The target is a lipocalin-like domain-containing protein from the Bacteroidota/Chlorobiota group: MKKLLLSLFVLILLATCSSPKTESIQENLAGLWSLKAMDIQDSIGVWHQWNGGMQGYLLYDGLGHGALHLLTKDYEDFDISFNNFDESAPLEALRHLNNSYVYIANYRVLTDEGIVEHERISHSNPGDWGKIVKRKFSFNGDTLILQPVEDENAALRLKWLKEK

The starting design is an 80-residue minibinder: GDDDDDDFGFMRFMANQQIRGLQDQAEENPDNPEVRDAALEAVDMLEDALDDPDATGREIQQAFFQAISLFFDALEEAQQ

In silico complex, binder last:
């Protein structure tokens, strides 16, 4: 009994150590990123840069938490403010709020796969609360490239530039 | 419910945002009717898929990439 418990304790301690490569990737991900561009792959496999009417920010805090906020381009140009999201608000104002996509996530780096995993702990869509997604990551100069790994989404990738 | 790896909400958001970008392309290319008409046809494809209450996330994804490919094919042909 005592030897088994000691062995389990040692295994738990070893499992909590991160590698230097993983720590370097986490350091490089940490920061605030602004949406630079989107690439979309067409039906014959050619990538096209497409900005699709979007803007946004991605945050990795370097402590295992992240946030994504995607918005339609010129989202802030809507000139109506209102105090309540009910029938007293203009319908077009309420519809405009749907041009925002936001979540907070726990993240971890799967170093050998080149993947960052997002466990979304809150989300603007209640149906996505708690769901895990995976992004293939790469760095090209000052640009972070994130591409969904799910087959239905894998023909697009977002390109991010770190804010100073 | 289901596998929970599915990110259908993301694809619906992305597809919806492309409508504005395609409409802008049509407005910015008044002198190129082939590009303009392809952009507007791509908008129609996206709207049809997004307005279907029974559409699955995979069906939205297929409409998204088909619409974008239609537009890029027209754009490439206009550059020849």
């Amino acid at each position: 009994m005592k030897k088994l418990l000691l062995s389990l304790f040692v295994l738990i301690l070893l499992a909590t150590c991160s590698s230097p490569k993983t720590e370097s990737i986490q350091e490089n991900l940490a920061g605030l990123w602004s949406l630079k561009a989107m690439d979309i792959q067409d039906s014959i496999g050619v990538w096209h840069q497409w900005n699709g009417g979007m803007q946004g920010y991605l945050l990795y805090d370097g402590l295992g938490h992240g946030a994504l906020h995607l918005l339609t381009k010129d989202y802030e140009d809507f000139d109506i403010s209102f105090n309540n999201f009910d029938e007293s608000a203009p319908l077009e104002a309420l519809r405009h709020l749907n041009n925002s996509y936001v979540y907070i996530a726990n993240y971890r780096v799967l170093t050998d796969e080149g993947i960052v995993e997002h466990e979304r702990i809150s989300h603007s869509n209640p149906g996505d609360w708690g769901k895990i997604v995976k992004r293939k990551f790469s760095f090209n100069g000052d640009t972070l490239i994130l591409q969904p790994v799910e087959d239905e989404n894998a023909a697009l990738r977002l390109k991010w530039l770190k804010e100073k | 419910g289901d596998d929970d790896d599915d990110d259908f909400g993301f694809m619906r958001f992305m597809a919806n945002q492309q409508i504005r970008g395609l409409q802008d392309q049509a407005e910015e290319n008044p002198d190129n009717p082939e590009v303009r008409d392809a952009a507007l046809e791509a908008v129609d494809m996206l709207e049809d898929a997004l307005d279907d209450p029974d559409a699955t996330g995979r069906e939205i994804q297929q409409a998204f990439f088909q619409a974008i490919s239609l537009f890029f094919d027209a754009l490439e042909e206009a550059q020849q």

The site lies mostly on the target's strands and adjoining loops. The binder's first helix faces target residues Met54, Leu70, Tyr101 and Leu156, its third helix faces Ile40 and Ala155, and both reach Trp50. Its acidic N-terminal loop lies near target Arg120 and Arg135. All structures and outcomes here are computed by a prediction model, not measured, and real binding may differ.

Each variant carries one edit to the binder and is compared with the current lead, initially the starting design.

We begin with p.Asp6Ser in the N-terminal loop, where the aspartate only grazes target Lys131. The edit is expected to leave affinity intact and is not kept. Serine finds no lasting partner, and the old contact probably contributes little.

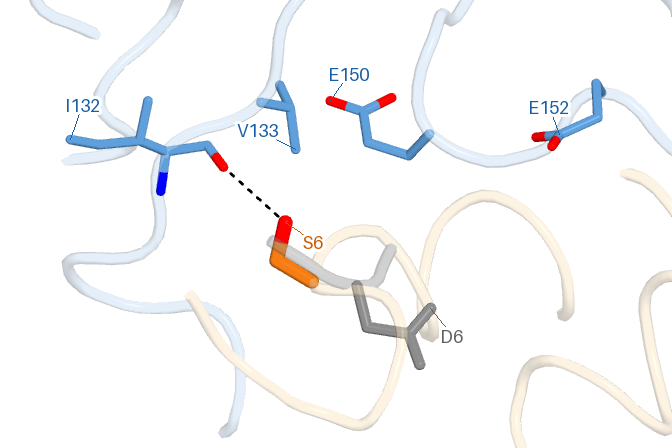
The p.Asp6Ser edit near target Ile132, Val133, Glu150 and Glu152, with the old side chain gray, the new one orange and target residues blue. Each close-up shows one of several predicted models, with close polar atoms joined by dashes; the text goes by what most predictions agree on, which may be fewer bonds.

In the first helix, p.Phe13Val replaces a ring that rests against target Leu70, Leu71, Asn99, Ser100 and Tyr101. Bearing this substitution, the binder is predicted to bind less strongly, so Phe13 stays. Valine reaches only Tyr101, and binder Asp7 loses its salt bridge to target Arg135. Valine is hydrophobic too, but seems too small to cover this patch.

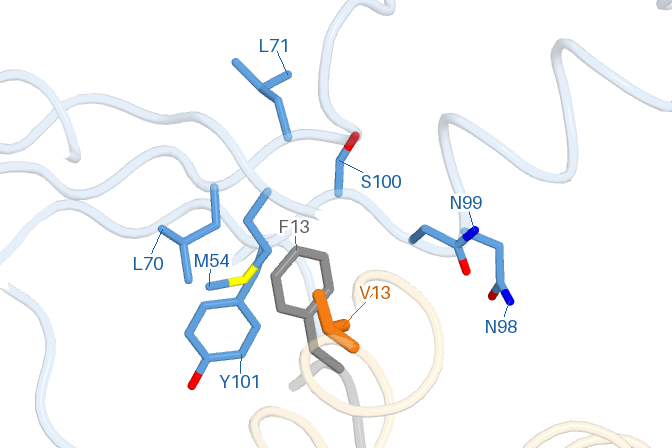
The p.Phe13Val edit with target Leu70, Leu71, Asn99, Ser100 and Tyr101.

Nearby, p.Met11Ser shortens a side chain that brushes target Glu152, Asn153 and Leu156. According to the prediction, the binder is no better or worse at holding the target, and the lead stands. Serine hydrogen-bonds to Asn153, while binder Phe64 loses target Leu156. Gains and losses may cancel.

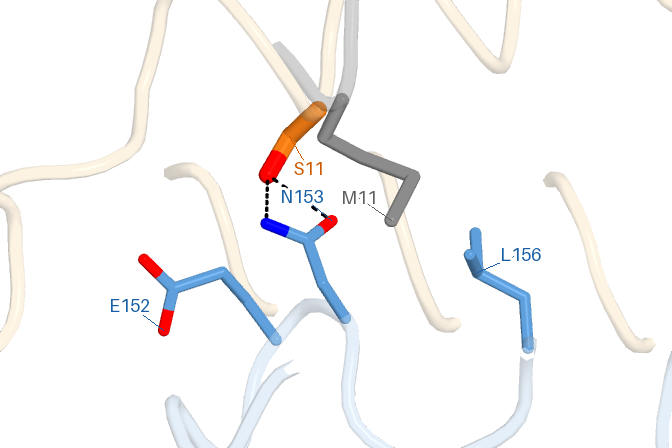
The p.Met11Ser edit with target Glu152, Asn153 and Leu156.

In the third helix, p.Gln61Val removes a glutamine that leans on target Glu152 and hydrogen-bonds to its backbone. The predicted result is a probable wash, and the edit is dropped. Valine merely skims target Asn153. The lost bond may be worth little because water can replace it.

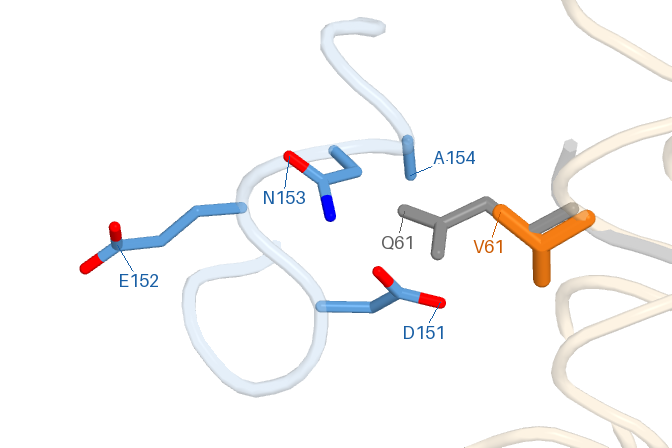
The p.Gln61Val edit beside target residues Asp151 to Ala154.

Back in the N-terminal loop, p.Asp4Ser alters a residue in faint contact with target Ile132. Affinity is expected to hold steady, and the lead is unchanged. Serine has an equally faint contact with target Glu152, suggesting that this part of the loop is loosely placed.

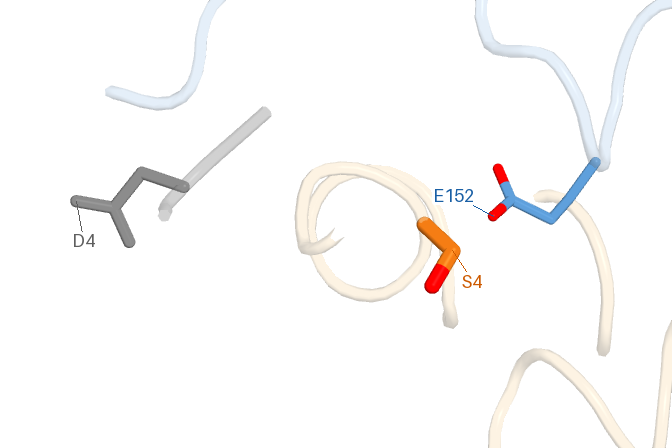
The p.Asp4Ser edit near target Glu152, with the old binder laid onto the new pose.

The edit p.Gln25Met changes a first-helix residue lying against target Trp50. With it, the binder is modelled as binding with unchanged strength, and Gln25 is retained. Methionine meets the same ring, so a less polar chain of similar length apparently adds nothing.

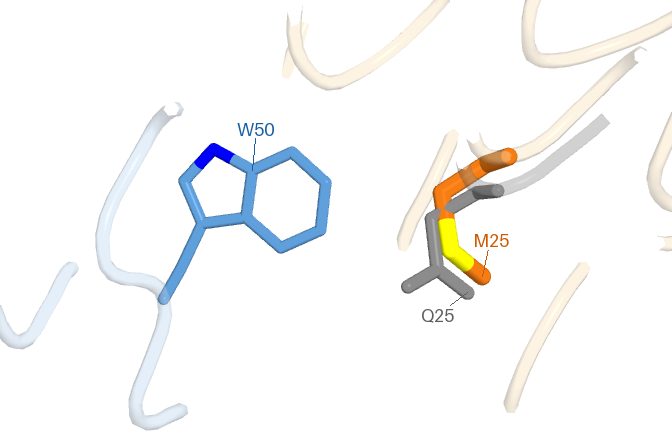
The p.Gln25Met edit with target Trp50.

Two turns earlier, p.Gln18Phe replaces a glutamine that hydrogen-bonds to target Trp50. According to the prediction, this makes the binder better at holding the target, and the variant becomes the current lead. The ring settles against target Ile40 and Trp50, probably burying enough nonpolar surface to outweigh the lost bond. Farther off, binder Phe8 now meets target Glu152, and the backbone of binder Asp7 bonds to Glu152 and Asn153.

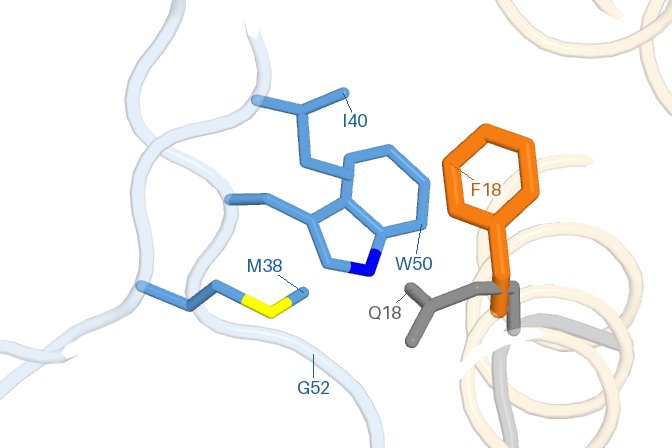
The p.Gln18Phe edit with target Met38, Ile40 and Trp50.

Next, p.Asp7Gln neutralizes the loop residue that forms salt bridges with target Arg120 and Arg135, although it also lies near the acidic Asp128 and Glu150. The prediction is a probable large impairment, and the edit is rejected. Glutamine touches target Val133, Glu150 and Asn153 but cannot form salt bridges. Attraction to the arginines appears to far outweigh repulsion from the acids.

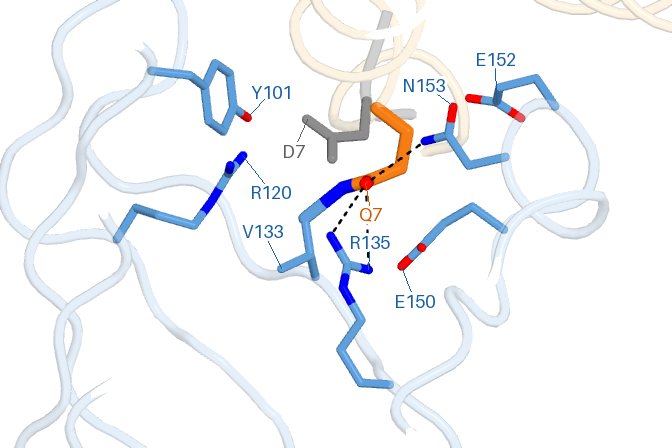
The p.Asp7Gln edit with target Arg120, Val133, Arg135, Glu150 and Asn153.

In the first helix, p.Phe8Tyr adds a hydroxyl to the ring resting on target Glu152. This is expected to lower affinity, so the lead stands. Tyrosine holds no steady contact, and binder Asp7 loses its salt bridge to target Arg120. The neighboring loop may shift, though the contacts do not show why a hydroxyl would move it.

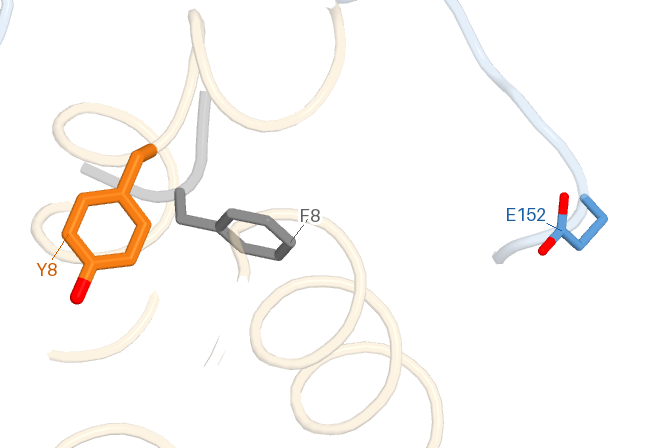
The p.Phe8Tyr edit with target Glu152.

At the same position, p.Phe8Asp exchanges the ring on target Glu152 for an acid. This binder is predicted to bind less strongly and is set aside. Aspartate has no stable partner, and the backbones of binder Asp7 and Met11 lose hydrogen bonds to target Asn153. A short, negative side chain is plausibly a poor neighbor for glutamate.

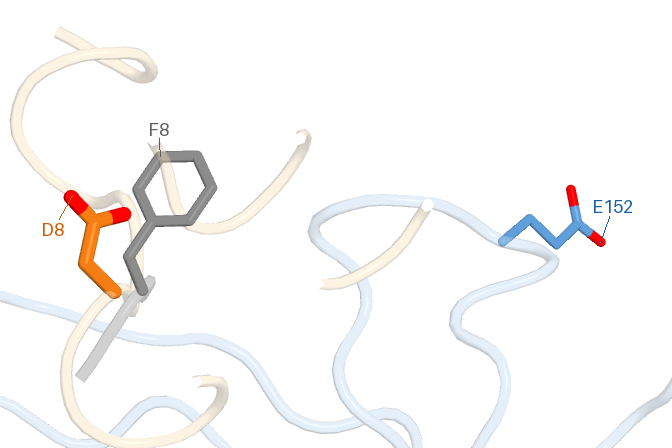
The p.Phe8Asp edit with target Glu152.

The edit p.Gln17Trp enlarges a first-helix residue that touches target Met54 and hydrogen-bonds to Thr72 and Asn99. By the prediction, the binder becomes worse at holding the target, and Gln17 stays. Tryptophan spreads over target Met38, Trp50, Gly53, Met54 and Thr72 and bonds to the Gly53 backbone, but both original hydrogen bonds disappear. Well-matched polar partners seem to matter more here than added surface.

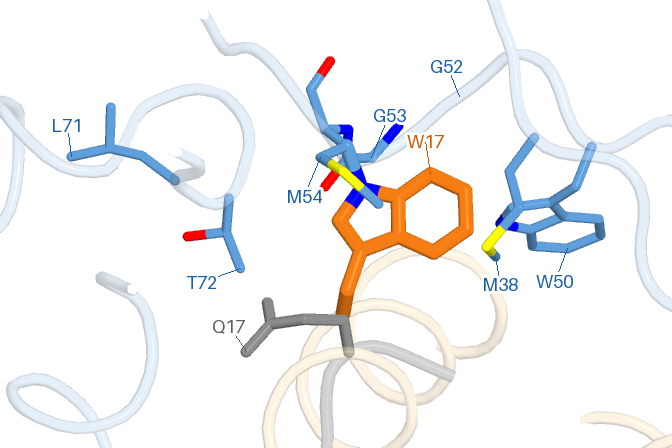
The p.Gln17Trp edit with target Met38, Trp50, Gly53, Met54 and Thr72.

One turn along, p.Arg20Thr shortens a residue that lies against target Thr72 and hydrogen-bonds to it. The computed outcome is a probable impairment, and the edit is discarded. Threonine touches only target Gly53, and binder Gln17 loses its bond to target Asn99. A new salt bridge from binder Asp24 to target Lys73 apparently cannot make up for these losses.

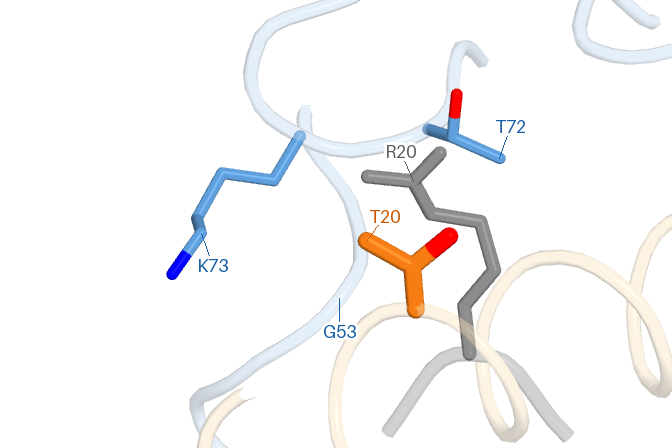
The p.Arg20Thr edit with target Gly53, Thr72 and Lys73.

In the third helix, p.Phe72Leu removes a ring that meets target His48 and Trp50. The edit is expected to lower affinity and is not adopted. Leucine keeps no steady contact, probably because it lacks the reach and flat face to engage those rings.

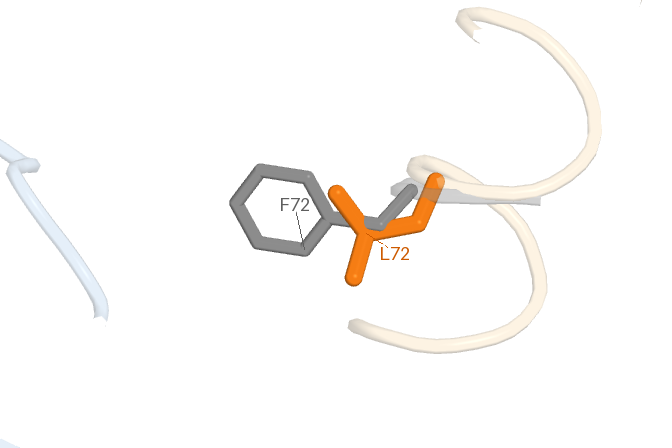
The p.Phe72Leu edit, with the old binder laid onto the new pose and no target residue close enough to draw.

Next door, p.Phe71Leu replaces another ring in contact with target Trp50. Bearing it, the binder is predicted to bind far less strongly, so Phe71 remains. Leucine still touches Trp50, although binder Gln25 no longer does. Aromatic contact or support between the binder's helices may matter, but the contacts alone do not explain so large a drop.

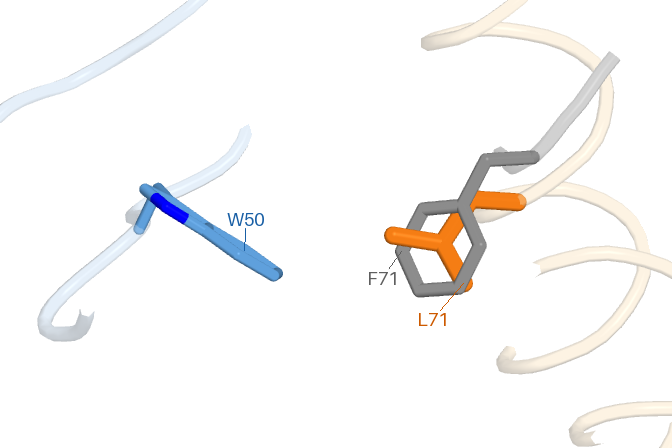
The p.Phe71Leu edit with target Trp50.

Returning to the first helix, p.Phe8Trp enlarges the ring on target Glu152. According to the prediction, the binder holds the target about as well as before, and the lead keeps Phe8. Tryptophan preserves the contact that tyrosine and aspartate lose. Keeping that contact may be what counts, since being aromatic is not enough.

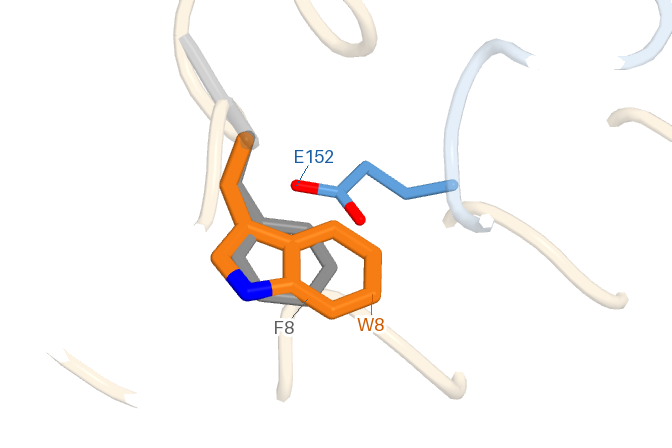
The p.Phe8Trp edit with target Glu152.

In the third helix, p.Phe65Arg replaces a ring whose only partner is target Ala155. The prediction is a probable improvement, and this variant becomes the current lead, carrying Phe18 as well. Arginine keeps Ala155, hydrogen-bonds to target Gln41 and lies along Asp42 and Ser43, with a bond between its backbone and that of Ser43. Binder Arg58 also gains a salt bridge to target Asp151. A long polar side chain likely suits this polar edge better than a ring.

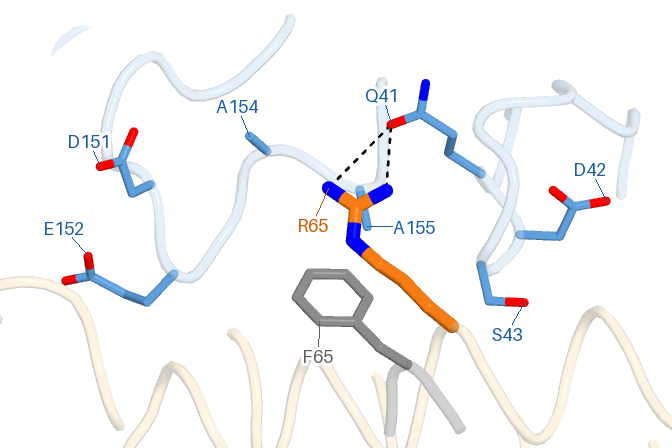
The p.Phe65Arg edit with target Gln41, Asp42, Ser43 and Ala155.

The edit p.Phe10Tyr adds a hydroxyl to a first-helix ring set among target Leu70, Tyr101, Asn153 and Leu156. It is expected to leave affinity intact and is not carried forward. Tyrosine trades Leu70 for target Pro148 and keeps the rest, so the hydroxyl seems to fit without adding anything.

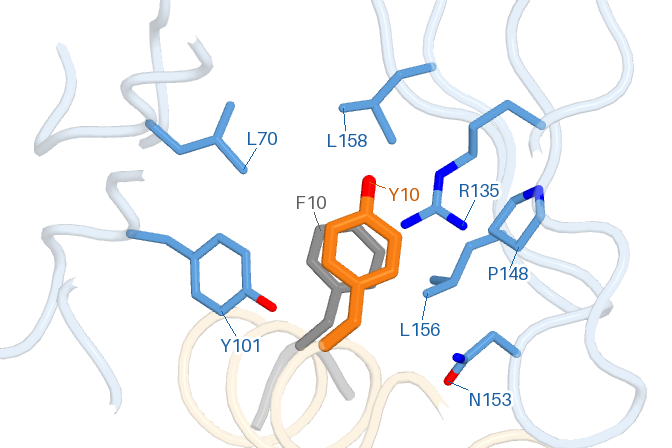
The p.Phe10Tyr edit with target Leu70, Tyr101, Pro148, Asn153 and Leu156.

The best design overall combines p.Gln18Phe and p.Phe65Arg. It has a confidently modelled interface and is predicted to bind far better than the start.

Its sequence is: GDDDDDDFGFMRFMANQFIRGLQDQAEENPDNPEVRDAALEAVDMLEDALDDPDATGREIQQAFRQAISLFFDALEEAQQ

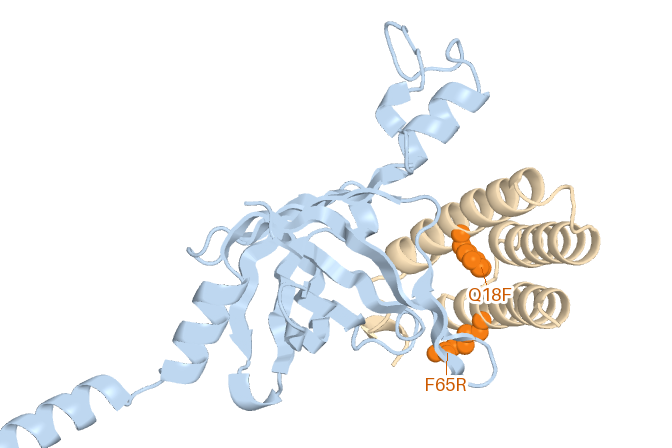
The final complex, with the target pale blue, the binder pale orange and the side chains that differ from the start as orange spheres.

For this target, the predictions favor aromatic rings at binder positions 18, 71 and 72 around target Trp50, and at 10 and 13 against target Leu70 and Tyr101. They favor polar partners elsewhere: binder Asp7 for target Arg120 and Arg135, binder Gln17 and Arg20 near target Thr72, and binder Arg65 along target Gln41 to Ser43. Position 8 accepts phenylalanine or tryptophan, while 4, 6, 11, 25 and 61 tolerate the substitutions tried. The predictions argue against neutralizing Asp7, shrinking Phe13, Arg20, Phe71 or Phe72, placing tyrosine or aspartate at 8, and trading the hydrogen bonds of Gln17 for bulk.